Mutating a minibinder against a Microbacteriaceae DNA methyltransferase

The starting design is a 66-residue minibinder that lays a five-stranded sheet and a helix against its target, methylated-DNA--protein-cysteine methyltransferase from Microbacteriaceae. All structures and binding changes here are a model's predictions, not experimental observations.

Target sequence: MPPLPPEDGSDVDDLGFVRLDSPIGRIEIITRHFAVERVVVAERDLLPHDDLDERPDPLLHAARRQLTDYFSGHRRRFDLPLRMTGTIFQRSVWSALSEVGWGETTTYGRLGGAIGSPQAGRAVGGAVAANPLPLLVPCHRVLGRTGGVTGYTVGRGVETKQWLLRHEGIVYREGPVPVT

Starting binder: MKKYKHDKEGKYIQLIDGDKAYNAPQLESDPNLYILFSYKKIPGTEDWEVVEKKIITREELIKLLN

The predicted pose of the binder on its target:
Amino acid sequence: MPPLPPEDGSDVDDLGFVRLDSPIGRIEIITRHFAVERVVVAERDLLPHDDLDERPDPLLHAARRQLTDYFSGHRRRFDLPLRMTGTIFQRSVWSALSEVGWGETTTYGRLGGAIGSPQAGRAVGGAVAANPLPLLVPCHRVLGRTGGVTGYTVGRGVETKQWLLRHEGIVYREGPVPVT
Amino acid sequence: MKKYKHDKEGKYIQLIDGDKAYNAPQLESDPNLYILFSYKKIPGTEDWEVVEKKIITREELIKLLN
Repeated sequence: MPPLPPEDGSDVDDLGFVRLDSPIGRIEIITRHFAVERVVVAERDLLPHDDLDERPDPLLHAARRQLTDYFSGHRRRFDLPLRMTGTIFQRSVWSALSEVGWGETTTYGRLGGAIGSPQAGRAVGGAVAANPLPLLVPCHRVLGRTGGVTGYTVGRGVETKQWLLRHEGIVYREGPVPVT
Repeated sequence: MKKYKHDKEGKYIQLIDGDKAYNAPQLESDPNLYILFSYKKIPGTEDWEVVEKKIITREELIKLLN
């Protein structure tokens, strides 16, 4: 097997990040290991690297443009290299979640079924909540069994999830918890 | 994971090898496959866009880098 040419740059991981304003608050896109590794939506207008100048590269410029286009209504799919750091189970959930397209939804039970773990609804919920890449991995598209919005860990929580669902034209159930 | 920068004809080329952390399961099982992402600067701006995403072999990668 012939040797590959030397890598461009060093073997040291490069930390990169950019910021943007959005209808759901300030957002920071963070790269490590040459892919988008984290997306942060500010809860209280603070982002992890606000004390530093941005560190963009062509990937980060493209990522910011894709998110800007998404919020303006001109993009429904993202096409970026993602690094999903987590357990095998978490990555299985996030990969299945990545297949849920714009304007579509799933449930925790359906995600469990999709990864061969139909009885793992609570564990699936934990993995969805731990998603490091909101928007790019569409955790907002996961609804409760009856179509309700029961929680969200991104930005201002349920309010942010509801905004995203409305932005994508998704009908969801509002109001009181259904009686059994 | 490996990254190769190659500014040919105004492009920035990024190459990603197999890694269980990526959203490309076929690469996790084949060490001879890579994902190529190509970016091109949008004229008159500081922005870049993705112009290509494809899976390539190690042989294709070596040919590309020579």

Binder Y12, Y39 and W48 gather around the target helix that includes P58, while binder I16 and F37 meet the target loop at P81. Binder K3, D47 and K53 form salt bridges with target D57, R65 and D79, respectively, and the binder's helix lies along the target's N-terminal tail. Each round mutates the parent, meaning the best design so far.

Round 1 changes Y to T at position 22, in strand 3. Relative to the parent, the predicted interaction is neither stronger nor weaker. The tyrosine rests against target L82, whereas threonine only grazes L82, R83 and M84. New hydrogen bonds from binder Y4 and N23 to the target backbone may offset the lost packing. The parent stays.

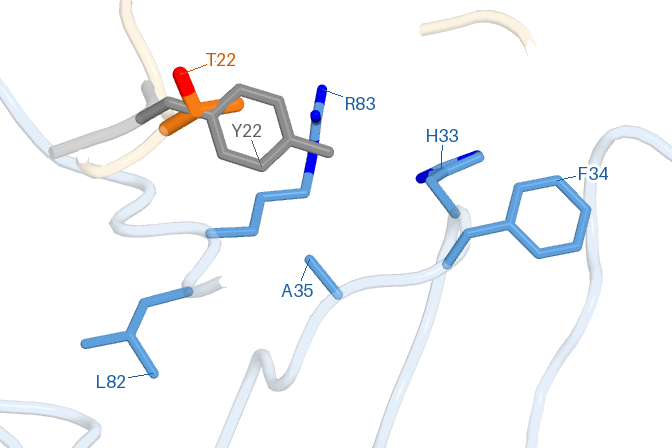
Y to T at position 22 near target F34, L82 and R83, with the old side chain gray, the new one orange and target residues blue. These views use one predicted model apiece and draw its polar contacts as dashes; the text counts only contacts that most of the models share.

Round 2 changes L to Q at position 61, in the helix. Predicted affinity stands far above the parent's. Leucine lies against target L4, which the polar glutamine hardly reaches, and the binder shifts its pose. Binder Y4 gains a backbone hydrogen bond with target D8, binder D7 meets target H33, and binder Y12 moves from target P58 to A35. Binder K3 and Q14 give up contacts with target F34. The benefit probably comes from this reseating more than from glutamine's own contacts. The variant becomes the parent.

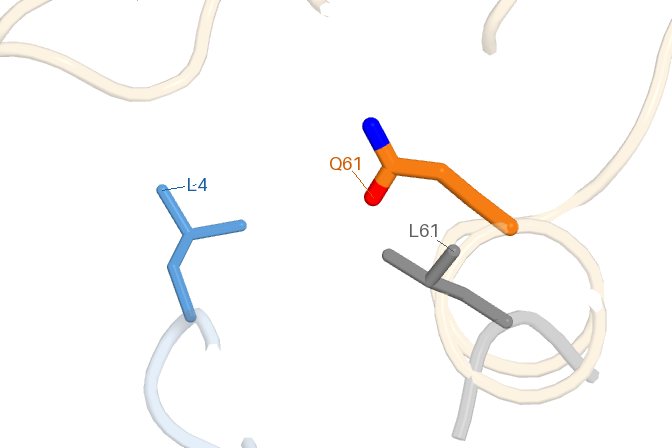
L to Q at position 61, beside target L4.

Round 3 changes K to R at position 5, H to R at 6 and I to T at 35. With these in the binder, binding is expected to improve. Position 5 stays against target F34, position 6 stays against target L4 and E7, and position 35 has no lasting contact either way. Binder K53 is no longer close to the like-charged target R77, which may ease repulsion, but no single mutation can take the credit. All three carry forward.

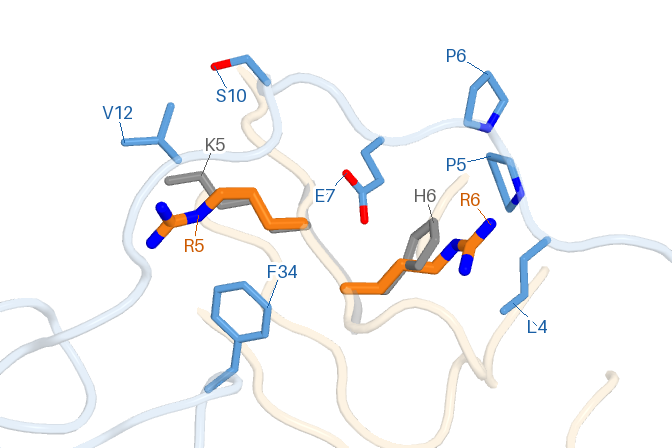
K to R at position 5 and H to R at 6, with target L4, E7 and F34.

Round 4 changes Y to F at position 4, R to K at 6 and W to Y at 48. The modelled complex is likely much looser than the parent's. Binder Y4 lies along target P5 to E7 and hydrogen bonds to D8 through the backbone, while phenylalanine only skims the tail. Lysine at 6 lets go of target L4 and E7. Tyrosine at 48 keeps target P58 and H61 and adds A62. A looser hold on the tail is a plausible cause, and the set is dropped.

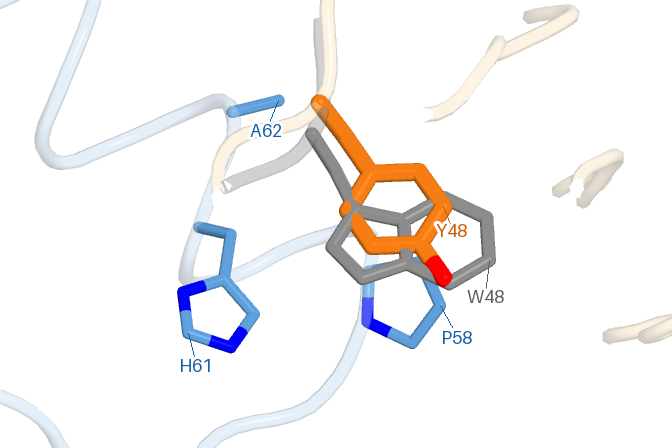
W to Y at position 48, with target P58, H61 and A62.

Round 5 changes Y to F at position 39, in strand 4. Predicted recognition of the target is far poorer than the parent's. The ring still covers target L59 and A62 but loses P58, and binder Y4 loses target P5. Only a hydroxyl has been removed, and it has no evident hydrogen bond to the target, so the contacts do not account for so large a drop. Tyrosine stays.

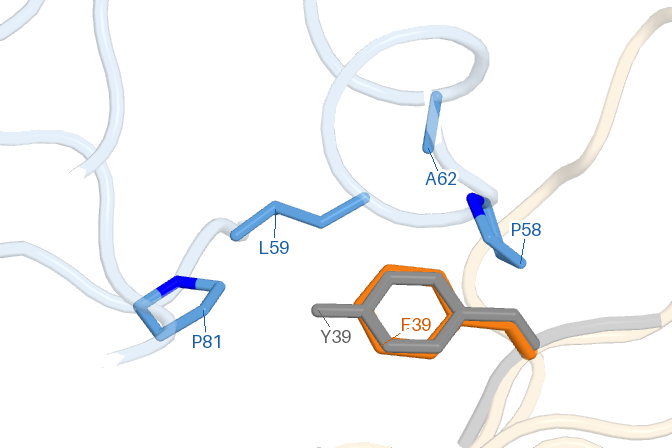
Y to F at position 39, with target P58, L59, A62 and P81.

Round 6 changes R to I at position 6, Q to R at 14 and I to L at 62. Together they make the computed interaction much weaker than the parent's. Arginine at 14 keeps target F34 and turns a hydrogen bond with D57 into a salt bridge, and binder R5 gains one with target D14. However, position 6 loses target L4 and E7, and position 62 loses target P2. The new charge pairs apparently fail to compensate, and none of the mutations is kept.

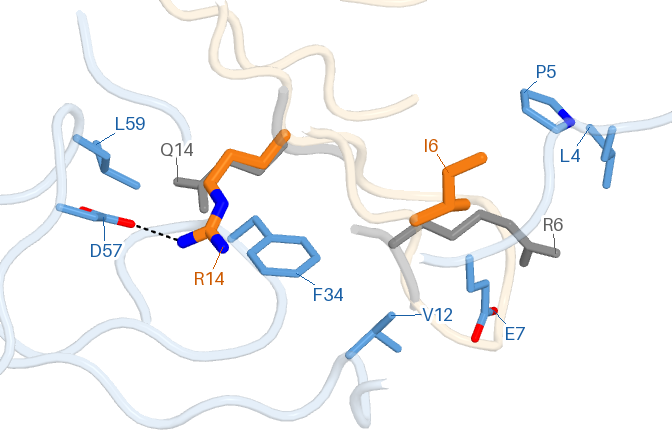
R to I at position 6 and Q to R at 14, with target L4, E7, F34 and D57.

Round 7 changes K to V at position 3, in strand 1. Predicted affinity falls below the parent's. Lysine just brushes target D8, and valine makes no lasting contact. Removing a positive charge near the acidic tail could matter, although so faint a contact is thin evidence. Lysine stays.

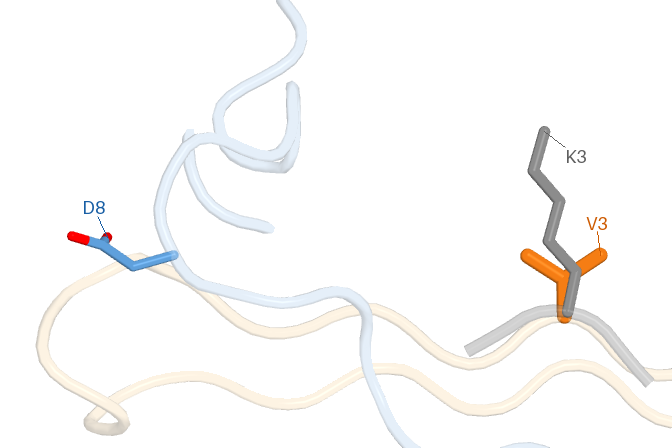
K to V at position 3, near target D8.

Round 8 changes F to V at position 37, in strand 4. With valine there, binding is expected to weaken sharply. Phenylalanine spans target D79, L80 and P81, whereas valine reaches only P81. Binder Y12 also loses target A35 and R83, and binder N23 loses target P81. A broad ring seems to support both this loop contact and the seating of nearby residues. The parent is unchanged.

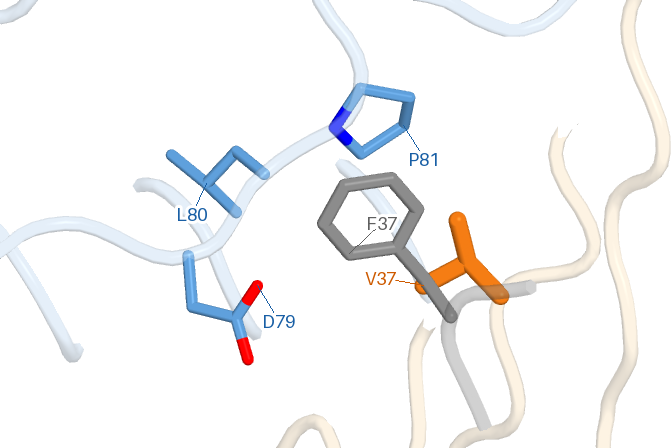
F to V at position 37, against target D79, L80 and P81.

Round 9 changes Y to I at position 4, D to E at 47 and R to K at 58. The modelled complex is likely looser than the parent's. Position 4 loses its packing and backbone hydrogen bonds along the tail, and position 58 comes away from target M1 and L4. Glutamate at 47 keeps the charge but not the salt bridge to target R65, perhaps because it is longer, and binder I42 leaves R65 too. Any of these losses could contribute, and the set is dropped.

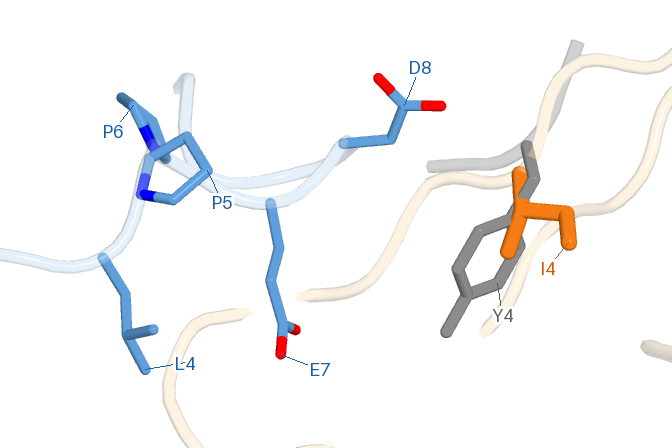
Y to I at position 4, along target L4 to D8.

Round 10 changes Y to K at position 39. Predicted recognition is far poorer than the parent's. Tyrosine covers target P58, L59 and A62, a nonpolar patch that would poorly suit a charged side chain. The variant cannot be placed reliably on the target, so its contacts are unknown. Since phenylalanine also fares badly, the preference seems to be for tyrosine specifically, and it stays.

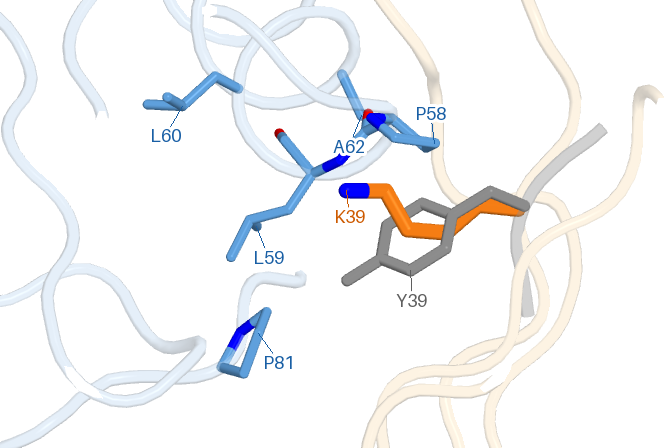
Y to K at position 39, with the variant overlaid on the parent's pose near target P58, L59 and A62.

Round 11 changes P to V at position 25, in strand 3. Relative to the parent, this makes the predicted interaction stronger. Both residues sit against target P81. Valine suits a strand better than proline and restores a backbone NH, which may help, but the contacts do not explain the gain. Binder Y4, Y12 and Y39 actually lose target P5, H33 and P58, respectively, so those contacts appear dispensable. The variant becomes the parent.

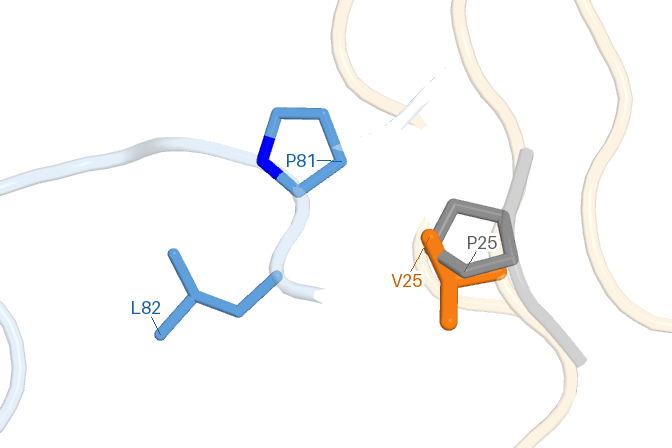
P to V at position 25, with target P81 and L82.

Round 12 changes F to T at position 37. Predicted affinity stands far below the parent's. Like valine, threonine keeps target P81 and loses D79 and L80. The pose shifts, and binder Y12 and N23 lose the same contacts as in round 8. Polar and nonpolar replacements behave alike, which points to size and shape as the issue. Phenylalanine stays.

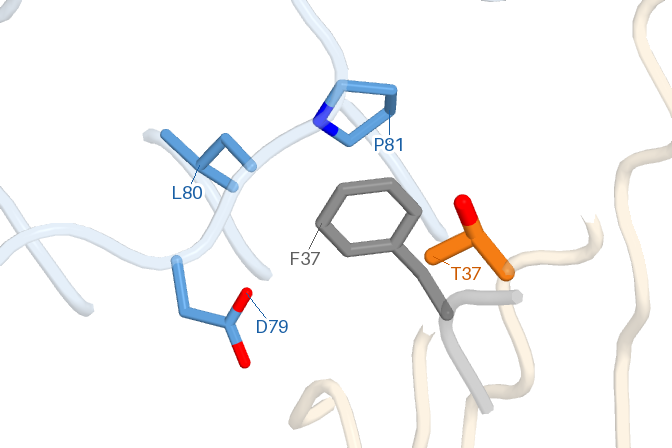
F to T at position 37, against target D79, L80 and P81.

Round 13 changes R to M at position 6, D to W at 47 and V to L at 50. With these introduced, binding is expected to weaken greatly. Position 6 remains marginal to target F34, and leucine at 50 settles against target D79. Tryptophan at 47 trades the salt bridge with target R65 for packing against R64, and binder I42 again loses R65. This echoes round 9, though neither round isolates position 47. The set is dropped.

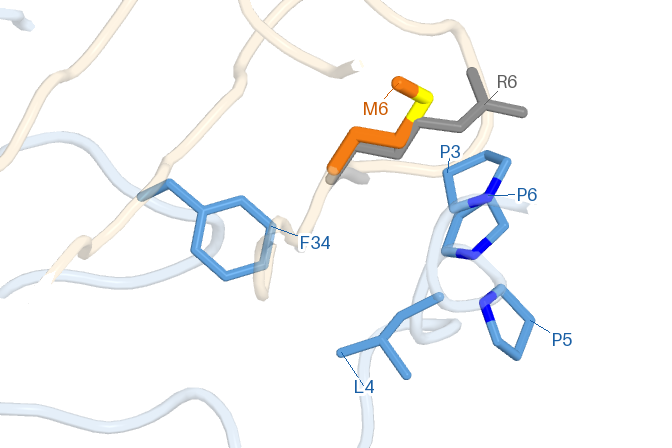
R to M at position 6, near target P3 to P6 and F34.

Round 14 changes E to W at position 9, in a loop. The modelled complex is likely about as tight as the parent's. Glutamate has no lasting contact, whereas tryptophan reaches target L4, and binder D7 picks up target H33. Extra packing on a possibly mobile tail seems to add little. The parent stays.

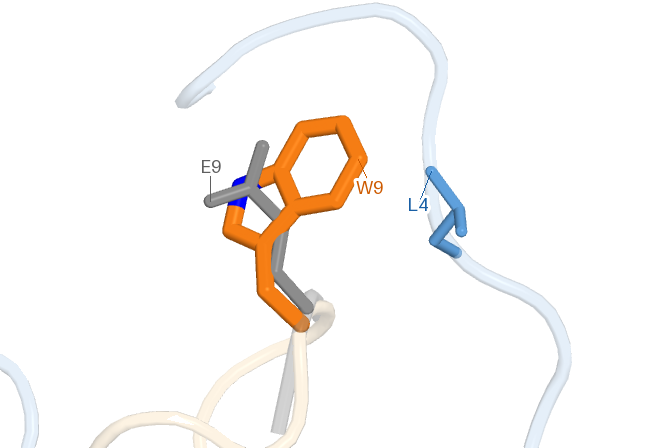
E to W at position 9, beside target L4.

Round 15 changes D to P at position 7, N to D at 23 and F to Y at 37. Predicted recognition is far poorer than the parent's. Proline settles against target H33 and F34, and tyrosine keeps the loop contacts while adding a hydrogen bond to the target L80 backbone. Aspartate at 23 loses target P81 and the hydrogen bond to the F34 backbone, perhaps because it lacks asparagine's amide donor. Binder V25 also leaves target P81, and binder E28 loses its salt bridge with target R91. The causes cannot be separated, and nothing is kept.

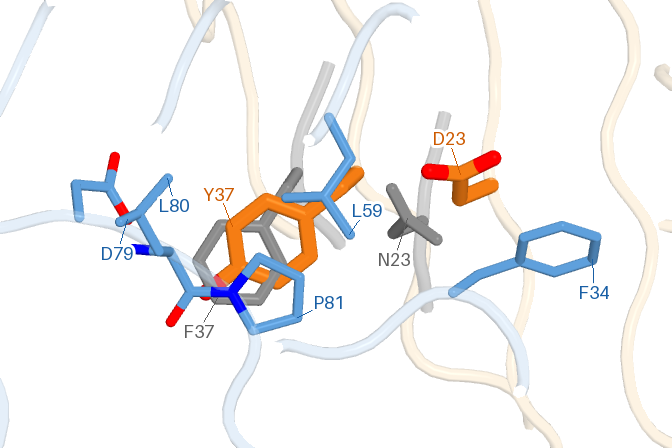
N to D at position 23 and F to Y at 37, with target F34, L80 and P81.

Round 16 changes N to A at position 23, in strand 3. This makes the computed interaction much weaker than the parent's. Alanine retains target P81 but loses the hydrogen bond to the F34 backbone. As the mutation is made alone, it suggests that this bond matters, and its loss may have hurt round 15 too. Asparagine stays.

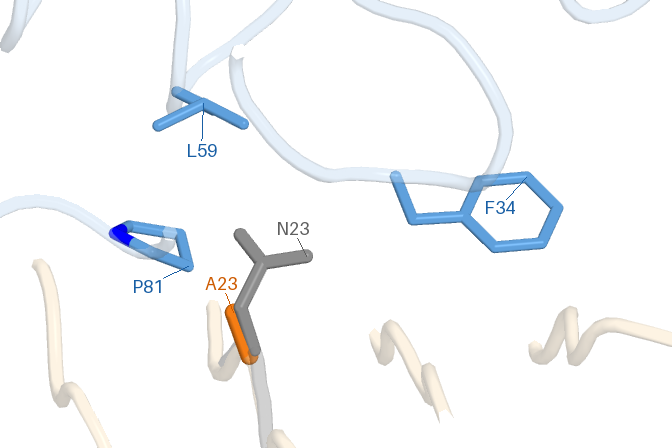
N to A at position 23, with target F34, L59 and P81.

Round 17 changes R to K at position 6. Predicted affinity stands about level with the parent's. Arginine here only grazes target F34, while lysine lies against target E7 and preserves the charge. This points to position 4 or 48 for the loss in round 4, although the parent then was different. Arginine stays.

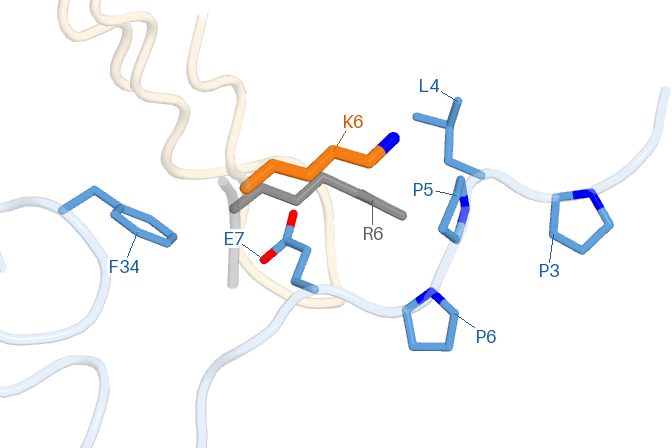
R to K at position 6, with target E7 and F34.

The best design is the round 11 variant, predicted to bind far better than the start. It carries K to R at position 5, H to R at 6, P to V at 25, I to T at 35 and L to Q at 61, and its interface is modelled with confidence.

Final binder: MKKYRRDKEGKYIQLIDGDKAYNAVQLESDPNLYTLFSYKKIPGTEDWEVVEKKIITREEQIKLLN

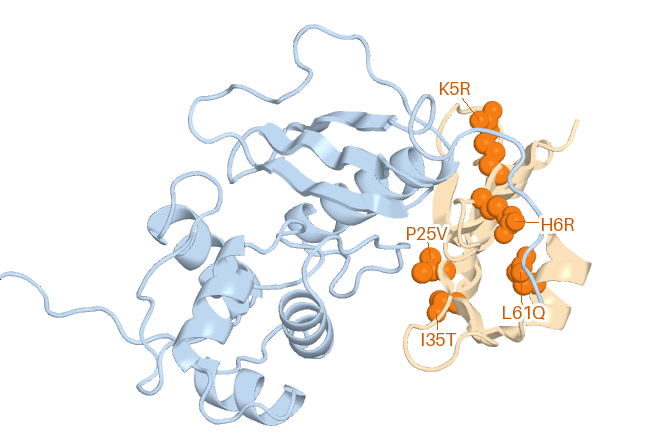
The final complex, with the target pale blue, the binder pale orange and side chains that differ from the start as orange spheres.

The predictions favor a sheet that spans the target's F34 loop, the helix from P58 to R65 and the loop from D79 to R83. The clearest preferences in the binder are a broad aromatic ring at 37 against target D79 to P81, tyrosine at 39 over target L59 and A62, and asparagine at 23 hydrogen bonded to the target F34 backbone. Valine is favored over proline at 25, glutamine over leucine at 61 and lysine over valine at 3, for less certain reasons.

Around that core, binder W48 covers target P58 and H61, and binder Q14 hydrogen bonds to target D57. Binder D47 and E49 pair with target R65, binder E28 with target R91, and binder K53 with target D79. These are reasonable to retain, as is binder Y4, though none is tested alone. The predictions argue against small side chains at 37, phenylalanine or lysine at 39, and loss of the amide at 23, and an added contact with the tail does not by itself promise tighter binding.